The target is the phosphocarrier protein HPr from Gammaproteobacteria.

Target sequence: MLTTQCTIVNAKGMHARAAAEVVKLAECYQSNITIKYQGKQVSADNLLNLLTLAANCGKTVEITAEGADEKQAIVALESLFHQGFYES

Starting antibody Fv, with heavy (HC) and light (LC) chains each numbered sequentially: VH: EVQLVQSGAEVKKPGASVKVSCKASGYTLTDYFMHWVRQAPGQGLEWIGYIIPSVGLPTYRRKFQGRVTMTADTSTSTVYMELSSLRSEDTAVYYCARPLPGTPIPFILGYWGQGTLVTVSS VL: DVQVTQSPSSLSASVGDRVTITCRSSQSIKLLFGDHYLSWYLHKPGKAPQLLIYEASKRASGVPDRFSGSGSGTDFTLTISSLQPEDFATYYCQQINKGSVTFGQGTKVEIK

Folding the sequences together gives this model.
């Protein structure tokens, strides 16, 4: 099980398009991936629950991956967050 | 312009090893996975695996586990694939391939190297 | 592992023909974005493969609009609406499942 922290750098934060990018990535891996913010923890493959985090630009979330490909998943998620979900 | 330039053709005997290089330019190597795919004569495309160059972390298709080693050299923007215990059925063109930008799916192969022919013969 | 089967294995066609190639996976792509995990490639002898369609239906940059993809679940199609001389090649579908990549066996499109 691996845990990391990622900061949201895109202006719109974890809105519907950004959350969809997270779900697409999570669905490519075997590992169970969860995101925690302000005491709320949700599965990274659940679009609606990701939206409930309401994580805005500048906020830091905790990401946990557990499974055979947990290292690959964590590195990929760190890259996705660093790139601002491919938006400004 | 993104370019993936691979090392030249190799002729090997059964039981030997081959190490193919893929030099990346036009982007930062550590920003993307690098995949390897091969095509044996008369056969389709066969995925071998990928490496995450930023951490040197490979993932191999089960068929190749134990015979393949992928490494990355970020200082030269080059990835390597080494296949050991070569057999005649490993004769193939070997390609490196990089994911398409603008999607979080790191398995859509948008850019390809020119290919490296590896011939395994007695 | 997921297996993918293309149909037909080969076909002969004339310039201007409509060509349809199918890809069937052994397992359903039932995830929320399941059809985003299927891509199509073109491969000519002596050249690198070329991405044509990704996420089941999106054309890659520079790909002519005569190429289109459709389908969901286990059944996907690539359509070439009017075959051109440069389209004689082998076509591969690709499925992504749980960190693995599987290519179909290929469909060779030959000149009639």
């Amino acid at each position: 099980m691996l845990t990391t922290q990622c900061t949201i750098v895109n202006a719109k934060g974890m809105h519907a398009r950004a959350a969809a990018e997270v779900v697409k990535l999570a669905e490519c891996y075997q590992s169970n991936i969860t995101i925690k913010y302000q005491g709320k923890q949700v599965s990274a493959d659940n679009l609606l629950n990701l939206l409930t985090l309401a994580a805005n630009c500048g906020k830091t979330v905790e990401i946990t991956a557990e499974g055979a490909d947990e290292k690959q998943a964590i590195v990929a998620l760190e890259s996705l967050f660093h790139q601002g979900f491919y938006e400004s | 312009e993104v370019q993936l330039v691979q090392s030249g053709a190799e002729v090997k005997k059964p039981g030997a090893s081959v190490k193919v290089s893929c030099k990346a330019s036009g982007y930062t190597l550590t920003d993307y996975f690098m995949h390897w795919v091969r095509q044996a004569p008369g056969q389709g495309l066969e995925w071998i695996g990928y490496i995450i160059p930023s951490v040197g972390l490979p993932t191999y298709r089960r068929k190749f586990q134990g015979r393949v080693t992928m490494t990355a050299d970020t200082s030269t923007s080059t990835v390597y694939m080494e296949l050991s215990s070569l057999r005649s059925e490993d004769t193939a063109v070997y390609y490196c391939a990089r994911p398409l930008p603008g999607t979080p799916i790191p398995f859509i192969l948008g850019y390809w190297g020119q290919g490296t022919l590896v011939t395994v013969s007695s | 592992d997921v297996q993918v089967t293309q149909s037909p294995s080969s076909l002969s066609a004339s310039v201007g023909d409509r060509v349809t190639i199918t890809c069937r996976s052994s397992q359903s792509i039932k995830l929320l974005f399941g059809d985003h995990y299927l891509s199509w490639y073109l491969h000519k002898p002596g050249k690198a493969p070329q991405l044509l369609i990704y996420e089941a239906s999106k054309r890659a940059s520079g790909v002519p609009d005569r190429f289109s993809g459709s389908g969901s679940g286990t059944d996907f199609t690539l359509t070439i609406s009017s075959l051109q001389p440069e389209d004689f090649a082998t076509y591969y579908c690709q499925q992504i499942n749980k960190g693995s990549v599987t290519f179909g066996q290929g469909t060779k499109v030959e000149i009639k």

All structures and binding effects described here are computed predictions, not measurements.

In step 1, the predicted affinity with HC G102Y and HC T103M, both in CDR-H3, roughly equals that of the starting design, which remains the running best. Methionine keeps the backbone hydrogen bond to target Y86, and tyrosine, like glycine, only grazes that residue. Target K24 loses its packing with HC P104 and its salt bridge with LC E55, but is no longer near the like-charged LC K58.

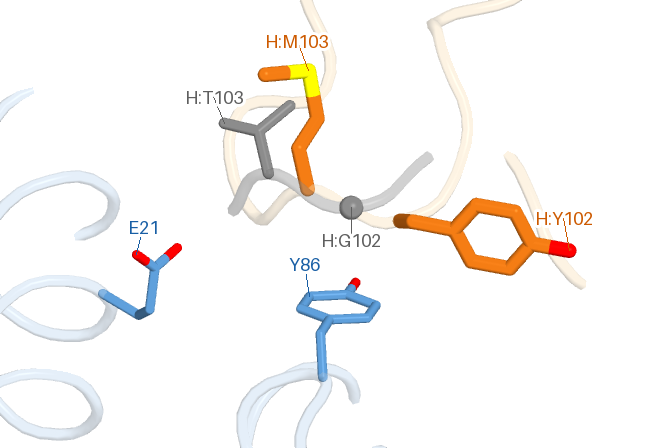
HC G102Y and HC T103M near target E21 and Y86, with old side chains gray, new ones orange and target residues blue. Here and below, any dashes link polar atoms that lie close in one sampled model; the text goes by what most predictions agree on, which may be fewer bonds.

Carrying HC T103I alone in step 2, the binder is predicted to bind much like the running best. The backbone hydrogen bond to target Y86 disappears and the same K24 contacts are lost, suggesting that neither is essential. The substitution is set aside.

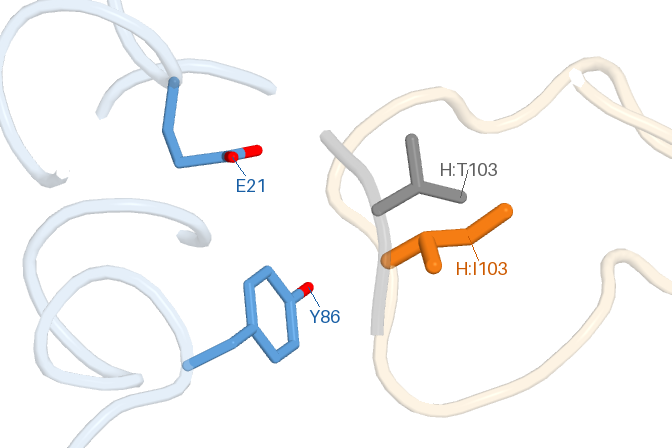
HC T103I near target E21 and Y86.

In step 3, the model indicates that HC Y50F in CDR-H2 leaves interface strength about the same. Tyrosine brushes target Y29 and Q72, whereas phenylalanine packs against Q72. The hydroxyl appears dispensable, but the running best is unchanged.

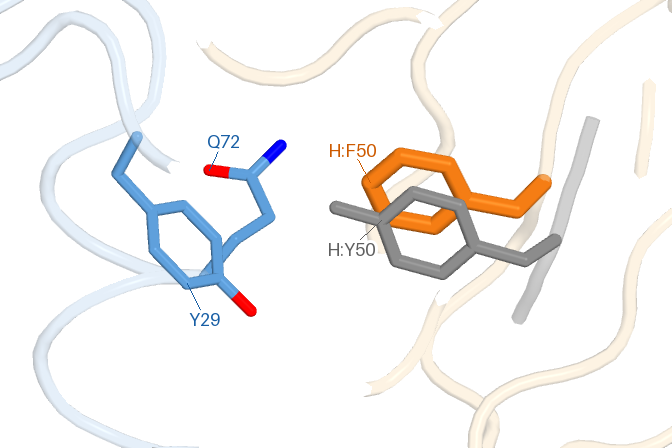
HC Y50F near target Y29 and Q72.

With LC L31N in CDR-L1 and LC K98I in CDR-L3, binding in step 4 is expected to be disfavoured. Asparagine still rests against target E27, and isoleucine extends lysine's packing from Q30 to Y29. However, HC P104 and LC H36 stop packing against target K24, as does LC Y37 against C28. These losses may explain the decline, and the pair is dropped.

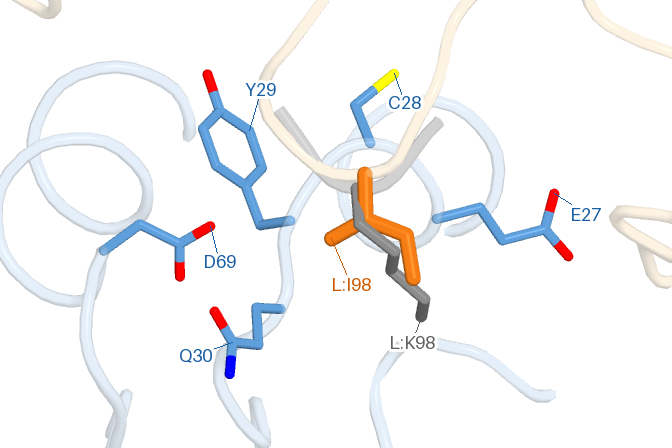
LC K98I near target C28, Y29, Q30 and D69.

For HC I52P in CDR-H2, step 5, predicted binding stays about level. Proline keeps isoleucine's contact with target Q72 but loses V75. Neighbours may compensate: HC V55 reaches target K71, HC P106 meets Y29, and HC L57 trades its Q72 packing for a backbone hydrogen bond. Isoleucine is retained.

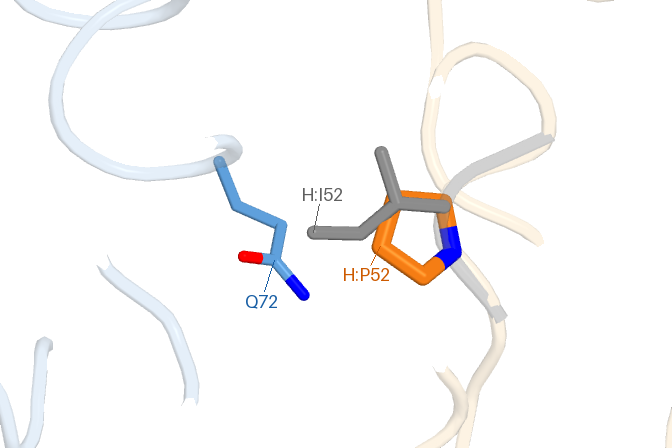
HC I52P near target Q72, with the old binder superimposed on the new pose.

In step 6, the computed affinity with LC K98A about matches that of the running best. Lysine's packing against target Q30 gives way to glancing contacts, and the LC E55 salt bridge to target K24 is lost. The long side chain seems to contribute little, though it stays in the design.

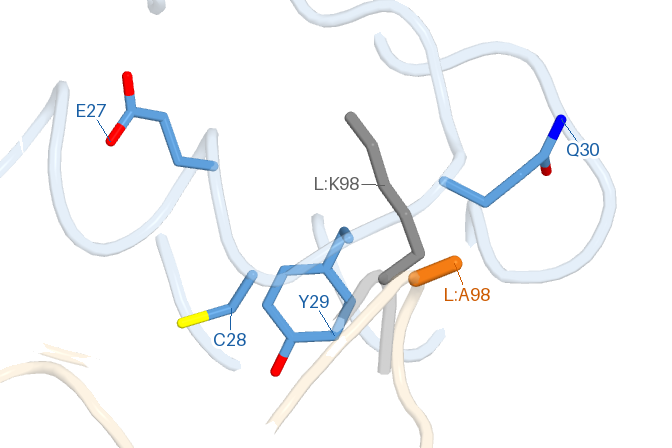
LC K98A near target E27, C28, Y29 and Q30.

Carrying LC L31G in step 7, the binder is predicted to bind better than the running best, and replaces it. Leucine packs against target E27, whereas glycine hardly reaches it, and LC H36 no longer packs against K24. Lost contacts do not explain a gain. Removing the side chain may ease crowding around E27, which hydrogen-bonds to the CDR-L1 backbone.

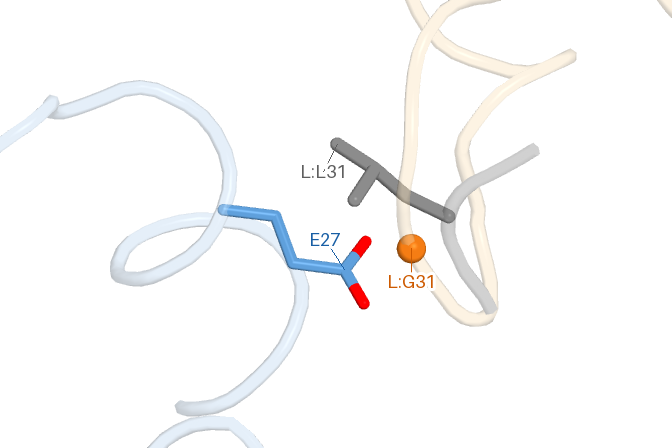
LC L31G near target E27.

In step 8, the model indicates that HC P104M with LC F33V weakens the interface. The CDR-H3 proline nestles among target E21, K24, L25, L80 and Y86, while methionine merely skims E21 and Y86. In CDR-L1, valine gains target L47 but loses A20 and the backbone hydrogen bond to E27. Hydrogen bonds to target Y86 and K24 also disappear. Either substitution could be responsible, and neither is kept.

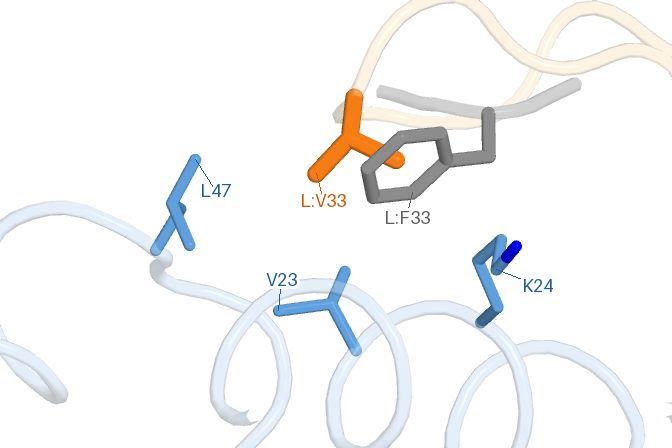
LC F33V near target V23, K24 and L47, with the old binder superimposed on the new pose.

With HC L57W and HC G102Y in step 9, the interaction is expected to be less favourable. In CDR-H2, tryptophan keeps leucine's contact with target K71 but exchanges Q72 for V75, while the tyrosine only grazes Y86. Tolerance of HC G102Y in step 1 hints that the bulky indole fits poorly, but no variant isolates it. Both are discarded.

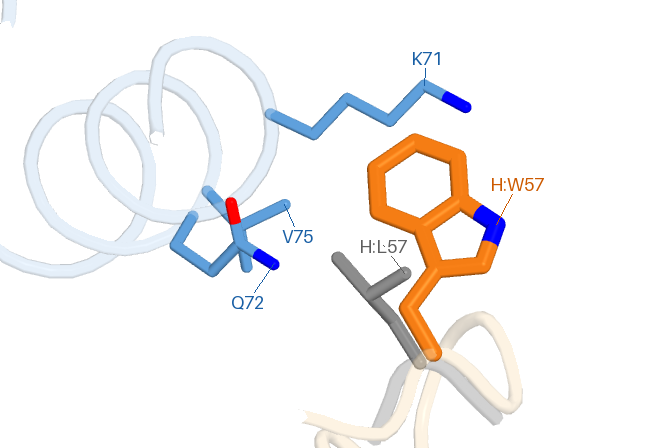
HC L57W near target K71, Q72 and V75.

For HC I105V with LC F33H, step 10, predicted binding goes down. Valine preserves the CDR-H3 contact with target C28. Histidine retains only V23, losing phenylalanine's packing against target A20 and K24 and its backbone hydrogen bond to E27. A smaller, polar ring may suit this largely nonpolar patch poorly, although the two effects cannot be separated. The running best stands.

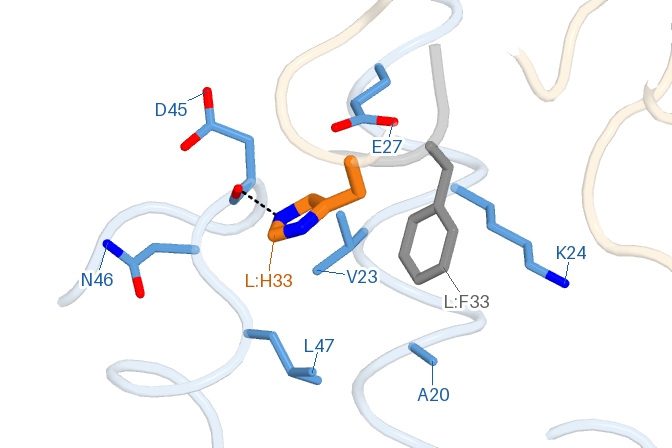
LC F33H near target A20, V23, K24 and E27.

In step 11, the modelled affinity with LC Y37L in CDR-L1 is close to that of the running best. Tyrosine hydrogen-bonds to target E27 and the K24 backbone and packs against E27 and C28, whereas leucine makes only faint contact. A new backbone hydrogen bond from LC G34 to target E27 may offset the loss. Leucine is not adopted.

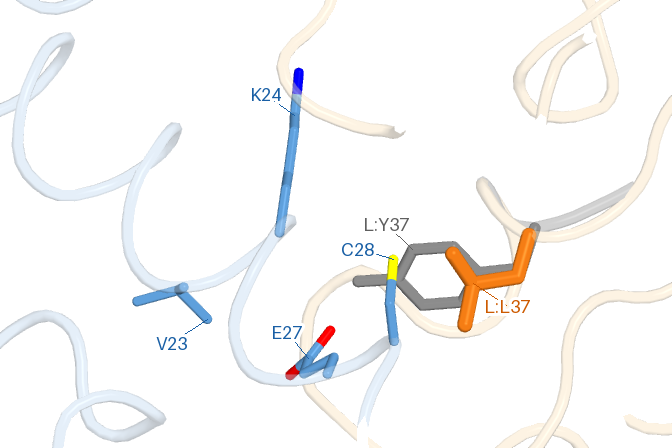
LC Y37L near target K24, E27 and C28.

Carrying HC D31G and LC G31I in step 12, the binder is predicted to bind worse than the running best. The CDR-H1 substitution removes only marginal contacts with target S79 and Q83. Isoleucine restores packing against E27, and LC H36 returns to target K24, but HC P104 loses K24 and L25 and the LC E55 salt bridge breaks. This fits a cost for bulk at LC 31, without isolating it. Neither substitution is retained.

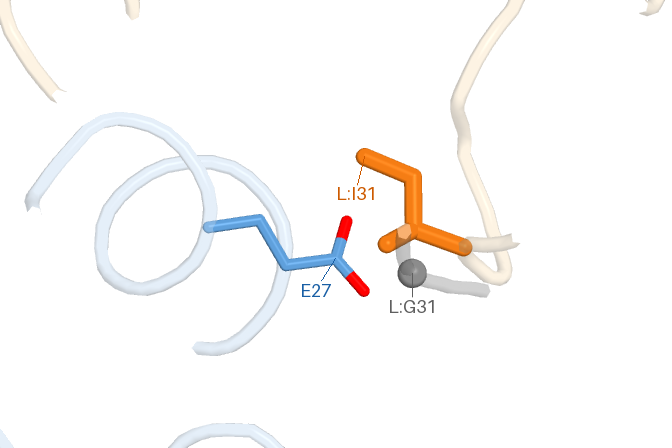
LC G31I near target E27.

In step 13, the model indicates that HC I105W with LC G99F greatly weakens the interface. Beforehand, the isoleucine packs against target C28 and the CDR-L3 glycine forms a backbone-to-backbone hydrogen bond with it. The variant cannot be placed reliably, so its contacts are unknown. Two large rings plausibly overfill this spot, and the pair is rejected.

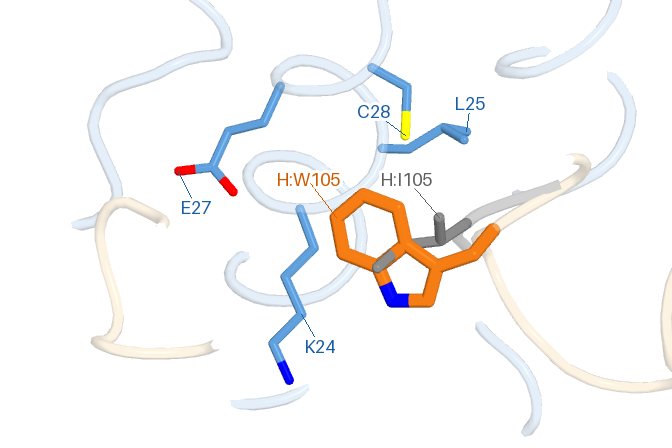
HC I105W near target K24, L25, E27 and C28.

With HC T103I and LC Y37K in step 14, binding is expected to be favoured, and this variant becomes the running best. Lysine keeps tyrosine's hydrogen bond to the target K24 backbone and its packing against E27 and C28, and replaces the E27 hydrogen bond with a salt bridge. Isoleucine retains the backbone bond to target Y86, while L25 packing passes from HC P104 to HC P106. Charge pairing is the likelier cause, since HC T103I alone is neutral, albeit on an earlier background.

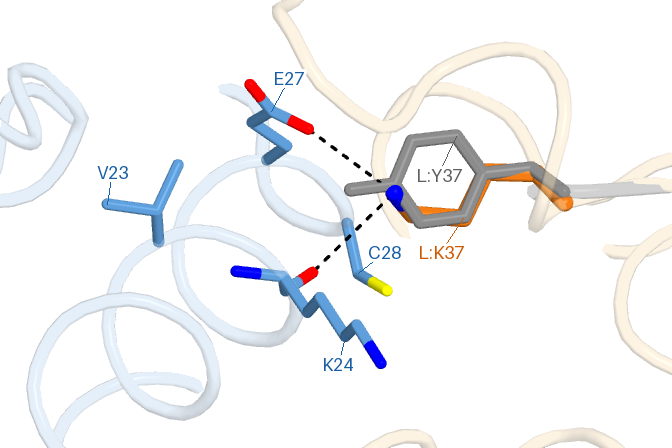
LC Y37K near target K24, E27 and C28.

For HC I52R with HC F107L, step 15, predicted binding falls sharply. In the running best, isoleucine lies against target Q72 and V75, and the CDR-H3 phenylalanine against C28 and Y29. No dependable bound structure emerges for the variant, which is discarded. Burying a charge, losing aromatic packing, or both could be responsible.

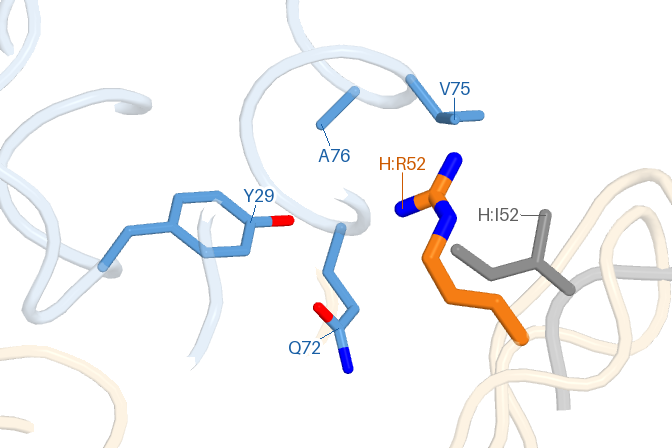
HC I52R near target Y29, Q72, V75 and A76.

The overall best design combines LC L31G, LC Y37K and HC T103I. It has a confidently modelled interface and is predicted to bind far better than the start.

Final sequence: VH: EVQLVQSGAEVKKPGASVKVSCKASGYTLTDYFMHWVRQAPGQGLEWIGYIIPSVGLPTYRRKFQGRVTMTADTSTSTVYMELSSLRSEDTAVYYCARPLPGIPIPFILGYWGQGTLVTVSS VL: DVQVTQSPSSLSASVGDRVTITCRSSQSIKGLFGDHKLSWYLHKPGKAPQLLIYEASKRASGVPDRFSGSGSGTDFTLTISSLQPEDFATYYCQQINKGSVTFGQGTKVEIK

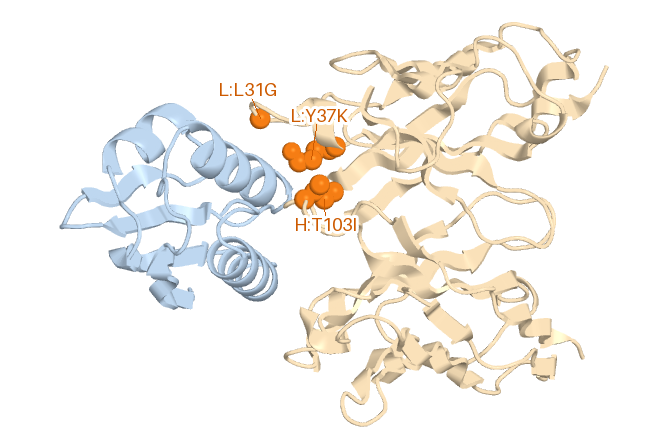
The final complex, with the target pale blue, the binder pale orange and the substituted side chains as orange spheres.

The predictions favour a binder that grips the target helix from A20 to C28. Around target E27, they prefer lysine at LC 37, backbone hydrogen bonds from LC 32 and 33, and glycine at LC 31. Nonpolar residues supply most of the packing: LC F33 against target A20, V23 and K24, HC P104 against E21, K24, L80 and Y86, and HC I105 and HC F107 against C28, whose backbone pairs with LC G99. On the target's K71 to V75 stretch, aliphatic HC I52 and HC L57 accompany a hydrogen bond from HC T59 to Q72. HC 50, HC 103 and LC 98 appear more permissive.

The changes to avoid are inferred from paired substitutions, so individual blame is uncertain. The predictions disfavour large rings crowding target C28, replacement of HC P104, smaller residues at LC 33 or HC 107, arginine at HC 52, tryptophan at HC 57, and renewed bulk at LC 31.